Side-chain swaps in a minibinder for the tRNA-binding domain of methionine–tRNA ligase

A surface built from strands and loops mixes nonpolar side chains with charged ones and with exposed backbone. A binder has to cover the nonpolar parts while replacing the hydrogen bonds that polar groups lose when water leaves. That was the problem posed by the tRNA-binding domain of methionine–tRNA ligase from Chlorobium limicola.

The target sequence was: DFLKVDLRVATVLGAEKVKKAGKLLKLQLKVGTEARQVLAGIAQFYSPEEMVGKQVVLVANLAERTIRGEISQGMILAVEGADGRLCVVEPVGDEINGQQIQ

The starting design, a 76-residue minibinder, was: SEAQIYRFRFRGRPLYAVATKVKLPDGEEVYLVFAARKDEDGEWRFGPLGYALSEEEEEEIEKARAKAKEALEKLQ

Modelled complex:
Amino acid sequence: DFLKVDLRVATVLGAEKVKKAGKLLKLQLKVGTEARQVLAGIAQFYSPEEMVGKQVVLVANLAERTIRGEISQGMILAVEGADGRLCVVEPVGDEINGQQIQ
Amino acid sequence: SEAQIYRFRFRGRPLYAVATKVKLPDGEEVYLVFAARKDEDGEWRFGPLGYALSEEEEEEIEKARAKAKEALEKLQ
């Protein structure tokens, strides 16, 4: 009964800082034909403007949670880089919005 | 205590996603997914989860992250 993680390419349609939670961005994602809202702890490394238009990797099959009063419908992947900076995982150019990663 | 490891390519290099099942302090069971990659020095670099609701929740998340790291390092 273990979750079979479903990774999808998503496109950031909008982003904004979360009030009273300075480390969080609230992202509006397009995943195929769906829209999703996801909170991500990346505000110290990315501005909202930098995120709009990016493709990211979404964990698409998580139960939603309320985080700091906001609904989050998944999570995006990020990895710490060699310089200690957090780097959002961006798919390679052949991936398209909504594609499941295997 | 279960973890599943997924490997995919990212900018010509492998990127790993490690999924773990975690019981949070309020009794809720959730799946957490930690991204990881090896840097050019061969060191594992892991992604954080930076939205804990409480210190107790953060503690459980960090325990899960540590188990995910241990599981991935055993693939070596």

Structures and outcomes alike were computed, so every effect on binding is a plausible guess and not a measurement. A script chose the swaps, all of them in the binder. Each variant was made from, and compared with, the best design up to that point, called the working design.

When Y51D was introduced into the starting design, predicted binding held steady. The binder's loop residue Tyr51 had packed against target Ile67, whereas the short, charged aspartate only grazed Ile67 and Arg65. Elsewhere, binder Ile5 gained packing on target Ile101 and backbone hydrogen bonds with Ile101 and Gln102, which may have offset the loss. The swap was not kept.

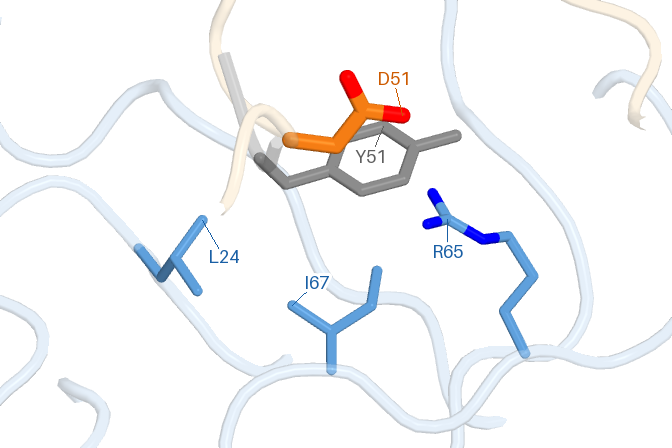
Y51D beside target Leu24, Arg65 and Ile67, with the old side chain in gray, the new one in orange and target residues in blue. In every panel, a dashed line is a polar contact in that particular model; the text follows the consensus of the predictions, so the two can differ.

With Y6Q in place, the target was predicted to be engaged better than by the working design. In the binder's first strand, Tyr6 had packed on target Val5 and hydrogen-bonded to its backbone. Glutamine did both and also lay against target Lys4. Its slim, flexible amide may suit this stretch of backbone better than a rigid ring, although contacts were both gained and lost elsewhere. Y6Q was carried forward.

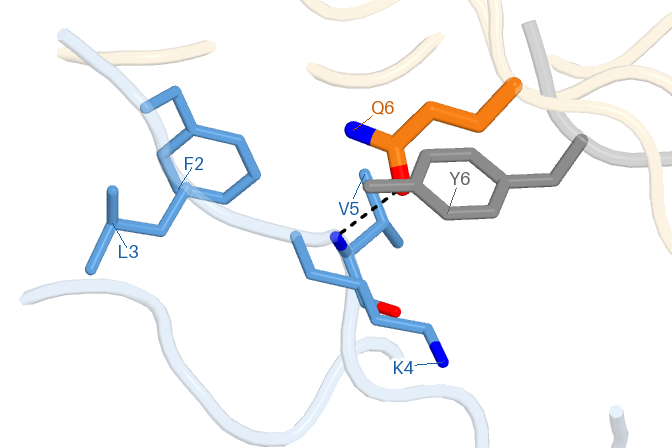
Y6Q with target Phe2, Leu3, Lys4 and Val5.

Once F10V and L49A were in the sequence, predicted affinity was higher. Phe10, in the first strand, had spread across target Val57, Val89, Glu90, Pro91 and Ile101. Valine kept Val89, Pro91 and Ile101, while the neighboring binder Arg11 settled against target Glu90 and Pro91. In a binder loop, Ala49 retained little of the leucine's contact with target Met75. Smaller side chains may have let the binder seat more comfortably, but neither swap could be credited alone. Both were carried forward.

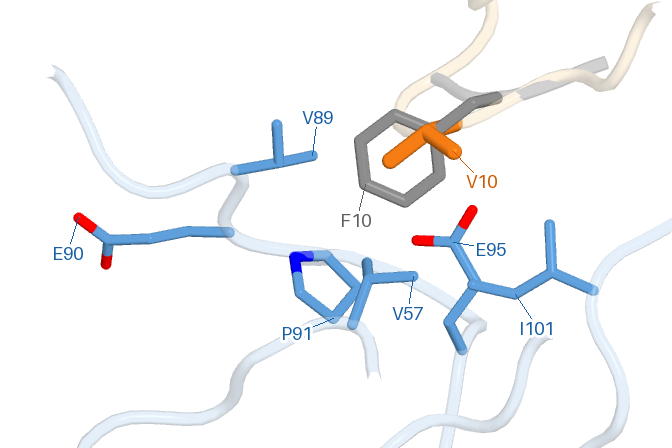
F10V with target Val57, Val89, Glu90, Pro91 and Ile101.

When Q4S was introduced, modelled binding stayed about level. Gln4, in the first strand, had packed on target Phe2 and hydrogen-bonded to the backbone of target Asp1 and Leu3. Serine gave up the Asp1 bond but preserved the rest, so a short polar group seemed able to do much of the same job. Gln4 stayed.

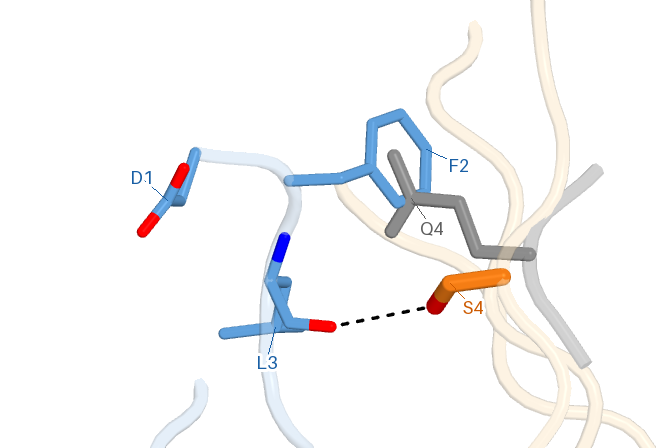
Q4S with target Asp1, Phe2 and Leu3.

With V10L in place, the modelled binder engaged the target about as well as the working design did. Of the valine's target partners, Val89, Pro91 and Ile101, leucine packed only on Pro91, and binder Arg11 lost its contacts with target Glu90 and Pro91. The thinner packing had no evident cost, which the contacts did not explain. Val10 was retained.

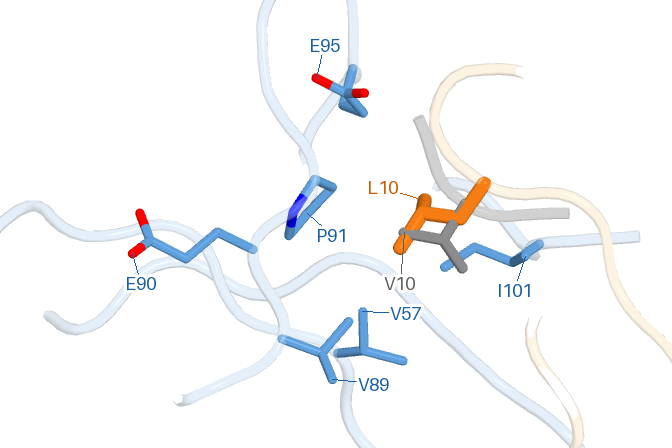
V10L with target Val89, Glu90, Pro91 and Ile101.

Once V10R and F46K were in the sequence, predicted affinity was lower. Arg10 left the valine's nonpolar patch, instead hydrogen-bonding to the backbone of target Glu90 and lying against Val92. In the fourth strand, binder Phe46 had shared a backbone hydrogen bond with target Glu80, which Lys46 hardly reached. Lysine has the same backbone groups, so the loss suggested that the strand had shifted. Either swap could have been responsible, and both were dropped.

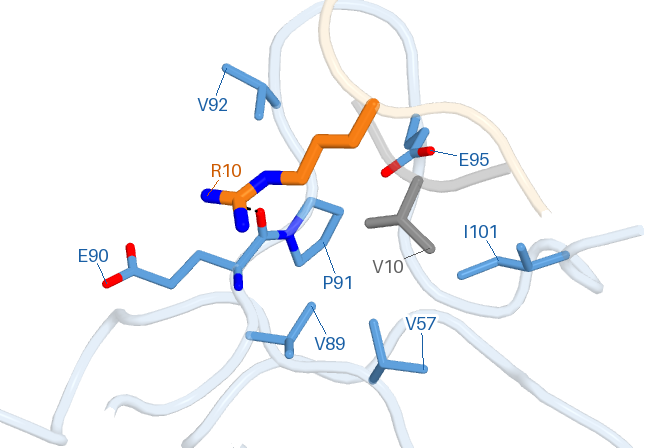
V10R with target Val89, Glu90, Pro91, Val92 and Ile101.

When Q4L and F8L were introduced, predicted binding declined sharply. Leu4 still touched target Phe2, but its hydrocarbon side chain could not replace the glutamine's hydrogen bonds. Phe8, in the same strand, had spanned target Val5, Leu7, Ile101 and Gln102, while leucine reached only Leu7. Binder Arg9 also lost its backbone bond with target Gln102. The first strand seemed to have loosened at both ends, and the pair was discarded.

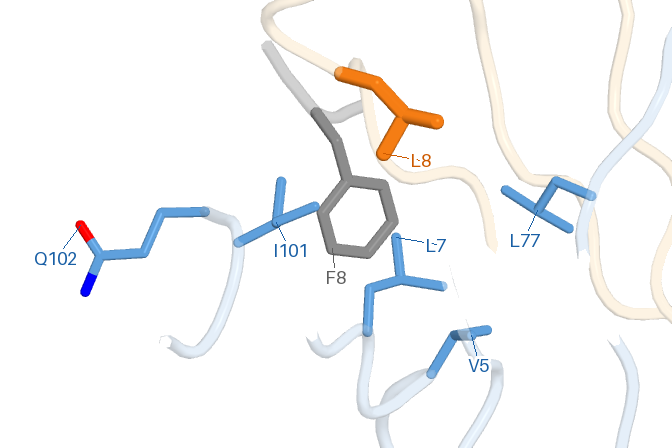
F8L with target Val5, Leu7, Ile101 and Gln102.

With V33P and E57M in place, predicted engagement was far worse than for the working design. In the third strand, proline traded the valine's contact with target Val59 for Leu62 and Met75. Proline lacks a backbone NH and may have distorted the binder's sheet. In the helix, Glu57 had formed a salt bridge with target Arg65, whereas the neutral methionine found no lasting partner. Both were plausible costs, and neither swap was kept.

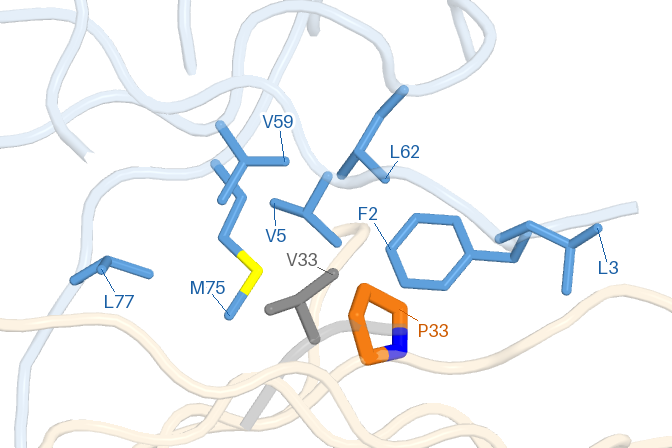
V33P with target Val5, Val59, Leu62 and Met75.

Once G47L and E57F were in the sequence, computed affinity was much lower. Gly47, in the fourth strand, had only brushed target Ala78, Val79 and Glu80. Leucine packed on Ala78 and Leu86, though its bulk may have crowded a close approach. Phe57 could not keep the salt bridge to target Arg65, and a new one between binder Glu55 and target Arg68 did not rescue the variant. Losing Glu57 had again accompanied a large fall, but again alongside another suspect. The pair was dropped.

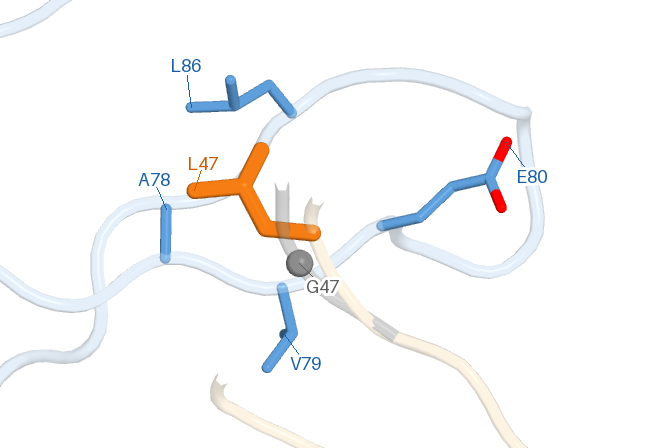
G47L with target Ala78, Val79, Glu80 and Leu86.

When L15I and A17G were introduced, modelled binding declined. Both positions lay in the second strand. Ile15 packed on target Val89 as the leucine had, and Gly17 lost the alanine's faint contact with target Val5. So small a change in contacts hardly explained the result, though glycine's flexibility can destabilize a strand. The working design stood.

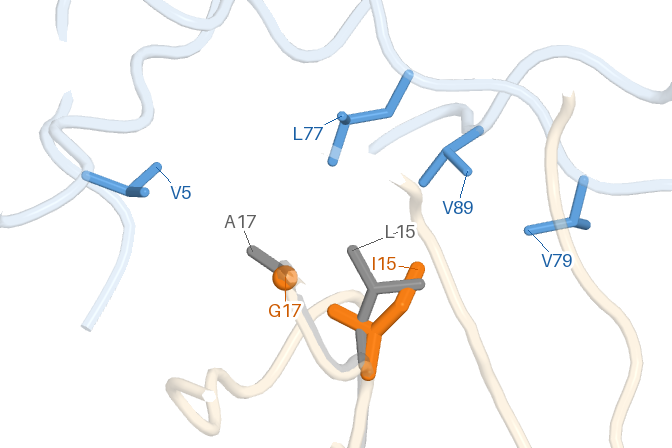
L15I and A17G with target Val5, Leu77, Val79 and Val89.

With L53I in place, the target was predicted to be engaged about as well as before. Leu53, in a binder loop, had packed on target Ile67 and hydrogen-bonded through its backbone to target Arg68. Isoleucine lost that bond but kept the packing, as might be expected of an equally nonpolar isomer. Leu53 stayed.

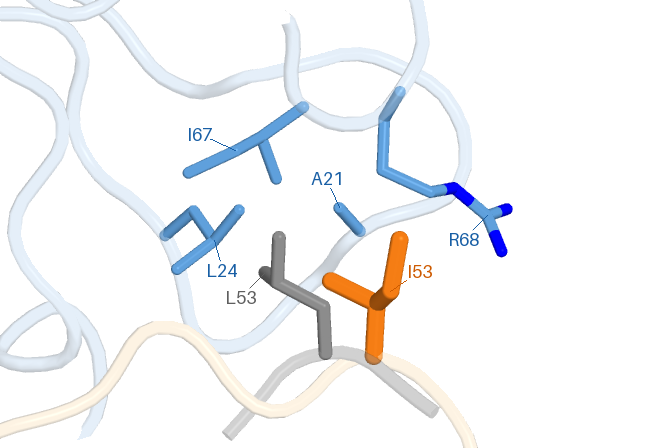
L53I with target Ala21, Leu24, Ile67 and Arg68.

Once L15I was in the sequence by itself, predicted affinity was essentially unchanged. Either isomer at binder position 15 covered target Val89. This pointed to A17G, alone or in combination, as the likely source of the earlier decline. L15I was not adopted.

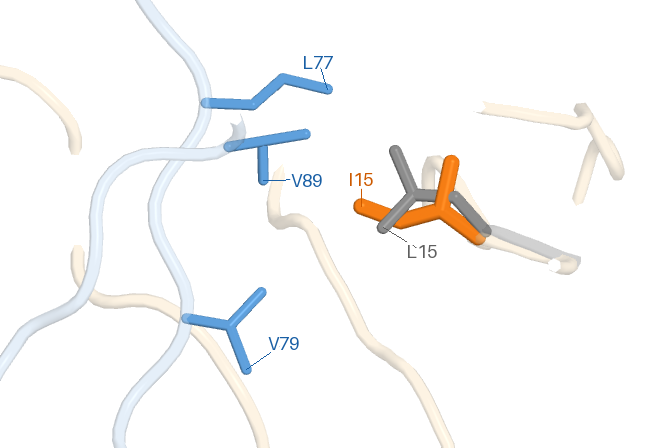
L15I with target Leu77, Val79 and Val89.

When A19V and R45H were introduced, computed binding held steady. In the second strand, the larger Val19 packed on target Val5, which alanine had only skimmed. In the fourth, His45 kept the arginine's contact with target Ala82 and added a hydrogen bond to the backbone of target Glu80. Binder Gln4 and Gln6, however, lost backbone bonds at the target's N-terminus, perhaps cancelling these gains. Neither swap was kept.

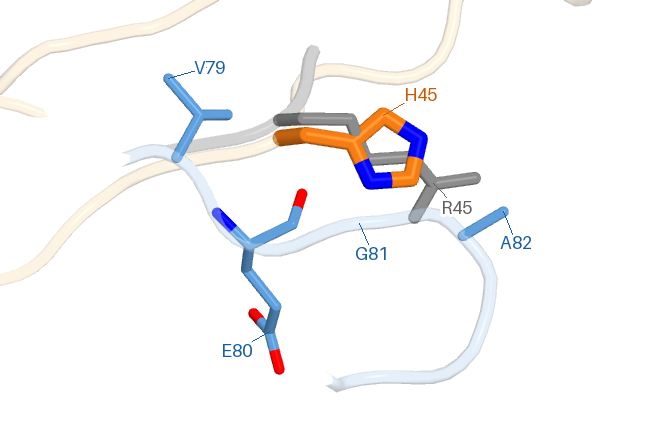
R45H with target Val79, Glu80, Gly81 and Ala82.

With F8L and V33I in place, predicted engagement was worse than for the working design. Leu8 again reached only target Leu7. Ile33 touched target Val5, Leu62 and Met75 in place of Val59, and the same N-terminal hydrogen bonds disappeared. Both variants containing Leu8 had now fared poorly, suggesting that this broad nonpolar patch suited a ring, although F8L was never tried alone. The pair was discarded.

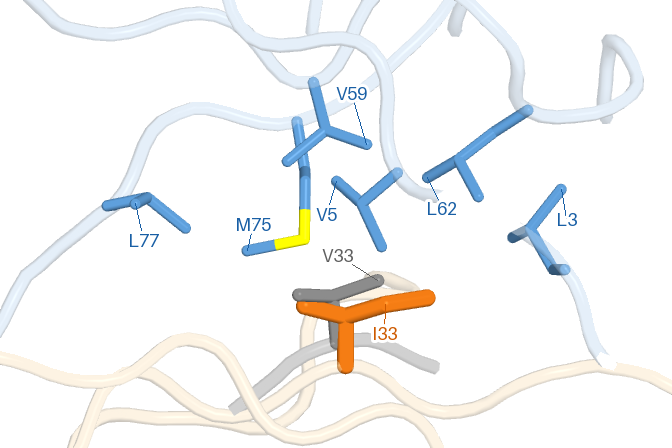
V33I with target Val5, Val59, Leu62 and Met75.

Once A17E and R45A were in the sequence, predicted affinity was far lower. No dependable arrangement of the complex emerged, so no new contacts could be read. Binder Ala17 had sat near target Val5, and Arg45 had rested on target Ala82. Burying a charged glutamate beside a valine would be costly, making A17E a reasonable suspect, but the trimming of Arg45 could not be excluded. Both were dropped.

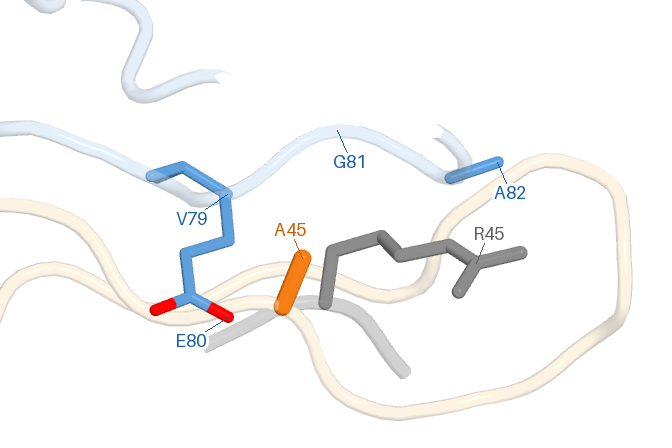
R45A, with the variant laid onto the earlier design's pose, beside target Val79, Glu80, Gly81 and Ala82.

When E2P and P48Y were introduced, predicted binding improved. Both were loop positions, and binder residue 2 had no sustained contact with the target before or after. Pro48 had packed on target Leu86, whereas tyrosine lay against Met75, whose thioether side chain pairs well with aromatic rings. Binder Ala49 gained a backbone hydrogen bond with target Gly41, Phe8 reached target Leu77, and Val33 reached target Leu62, though some N-terminal contacts were lost. Replacing the rigid Pro48 may have let the loop settle, but the two swaps were not separated. Both were carried forward.

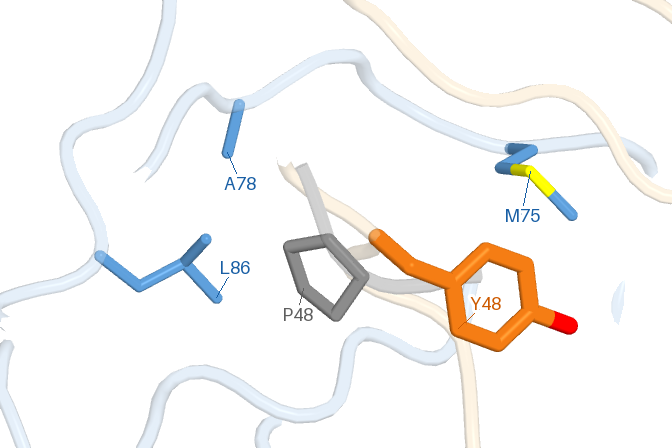
P48Y with target Met75, Ala78 and Leu86.

With K21R in place, the modelled binder engaged the target about as well as the working design did. Neither side chain at this second-strand position made lasting contact with the target, and the positive charge was conserved, so there was little to change. Lys21 stayed.

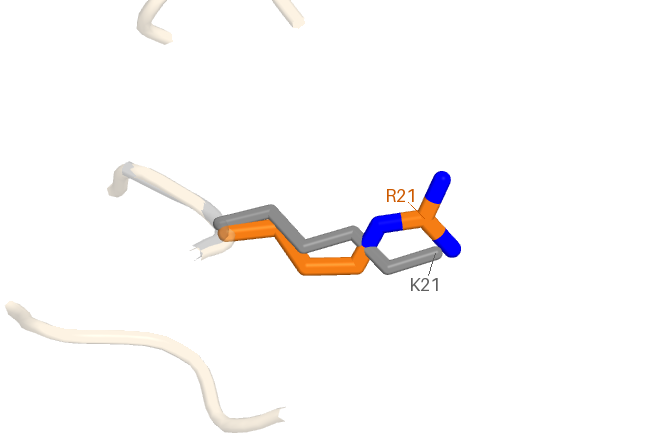
K21R, with no target residue close enough to be drawn.

Once R45E was in the sequence, predicted affinity was about the same. Glutamate lay against target Val79 and Gly81 instead of Ala82. Tolerance of a charge reversal suggested that binder position 45 supplied no important electrostatic attraction. It also added to the suspicion of A17E, though alanine at position 45 remained untested alone. Arg45 was retained.

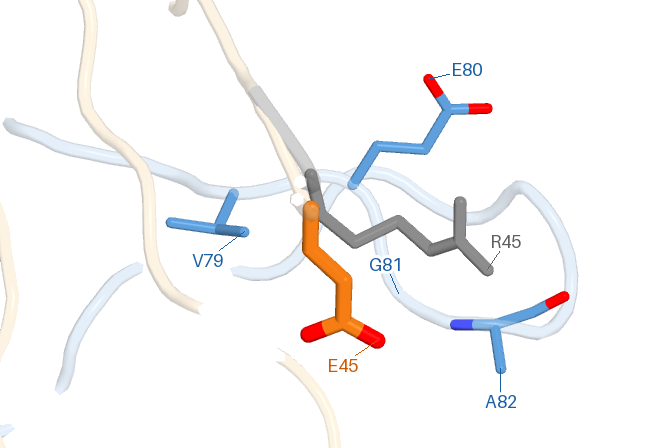
R45E with target Val79, Glu80, Gly81 and Ala82.

When K21R and Y51D were introduced together, modelled binding held steady. Binder Arg21 only grazed target Asp1. In this working design, Tyr51 packed on target Leu24 and Ile67 and hydrogen-bonded to Arg68, and aspartate kept only the Leu24 contact. As in the starting design, the ring seemed dispensable despite its contacts. Neither swap was adopted.

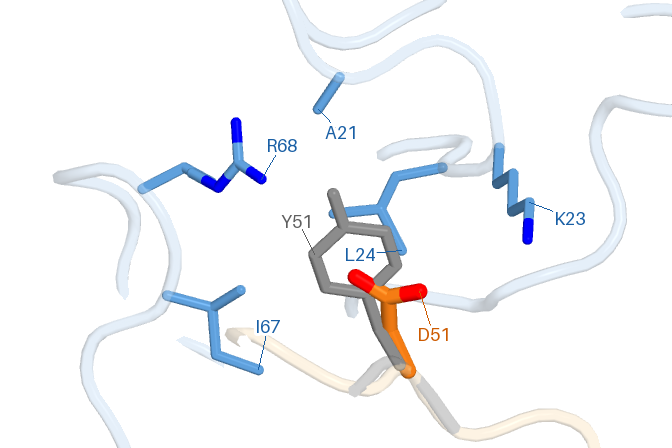
Y51D with target Lys23, Leu24, Ile67 and Arg68.

The best design overall carried E2P, Y6Q, F10V, P48Y and L49A. It was predicted to bind far better than the starting design, and its interface was modelled with confidence.

Its sequence was: SPAQIQRFRVRGRPLYAVATKVKLPDGEEVYLVFAARKDEDGEWRFGYAGYALSEEEEEEIEKARAKAKEALEKLQ

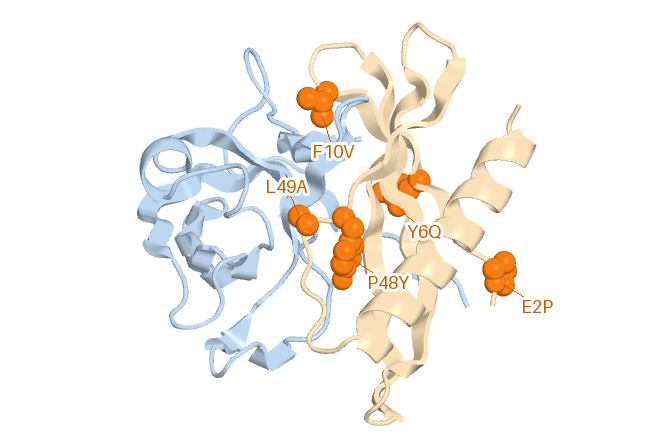
The whole final complex, with the target in pale blue, the binder in pale orange and side chains that differ from the start as orange spheres.

The predictions favored a binder that laid nonpolar side chains across the target's nonpolar face. Aromatic Phe8 covered target Leu7, Leu77 and Ile101. Beside it, aliphatic Val10 and Leu15 met target Val89, Val33 met target Val59 and Leu62, and Ala35 met target Leu77. Small polar side chains suited the target's N-terminus, with glutamine preferred to tyrosine at binder position 6 and glutamine or serine accepted at position 4. In the loop, the favored combination was Tyr48 on target Met75 next to a small Ala49. Backbone hydrogen bonds joined binder Arg9, Phe46 and Ala49 to target Gln102, Glu80 and Gly41, respectively, and acidic Glu57 paired with target Arg65. Binder positions 21, 45, 51 and 53 allowed some latitude.

The advice on what to avoid rested on paired swaps and was less certain. The predictions disfavored variants that shrank Phe8, put a charge at position 10 or 17, placed glycine at 17 or proline at 33, added bulk at Gly47, or removed the acid at 57. They favored keeping the binder's strands intact and matching each side chain's size and polarity to the patch of target beneath it.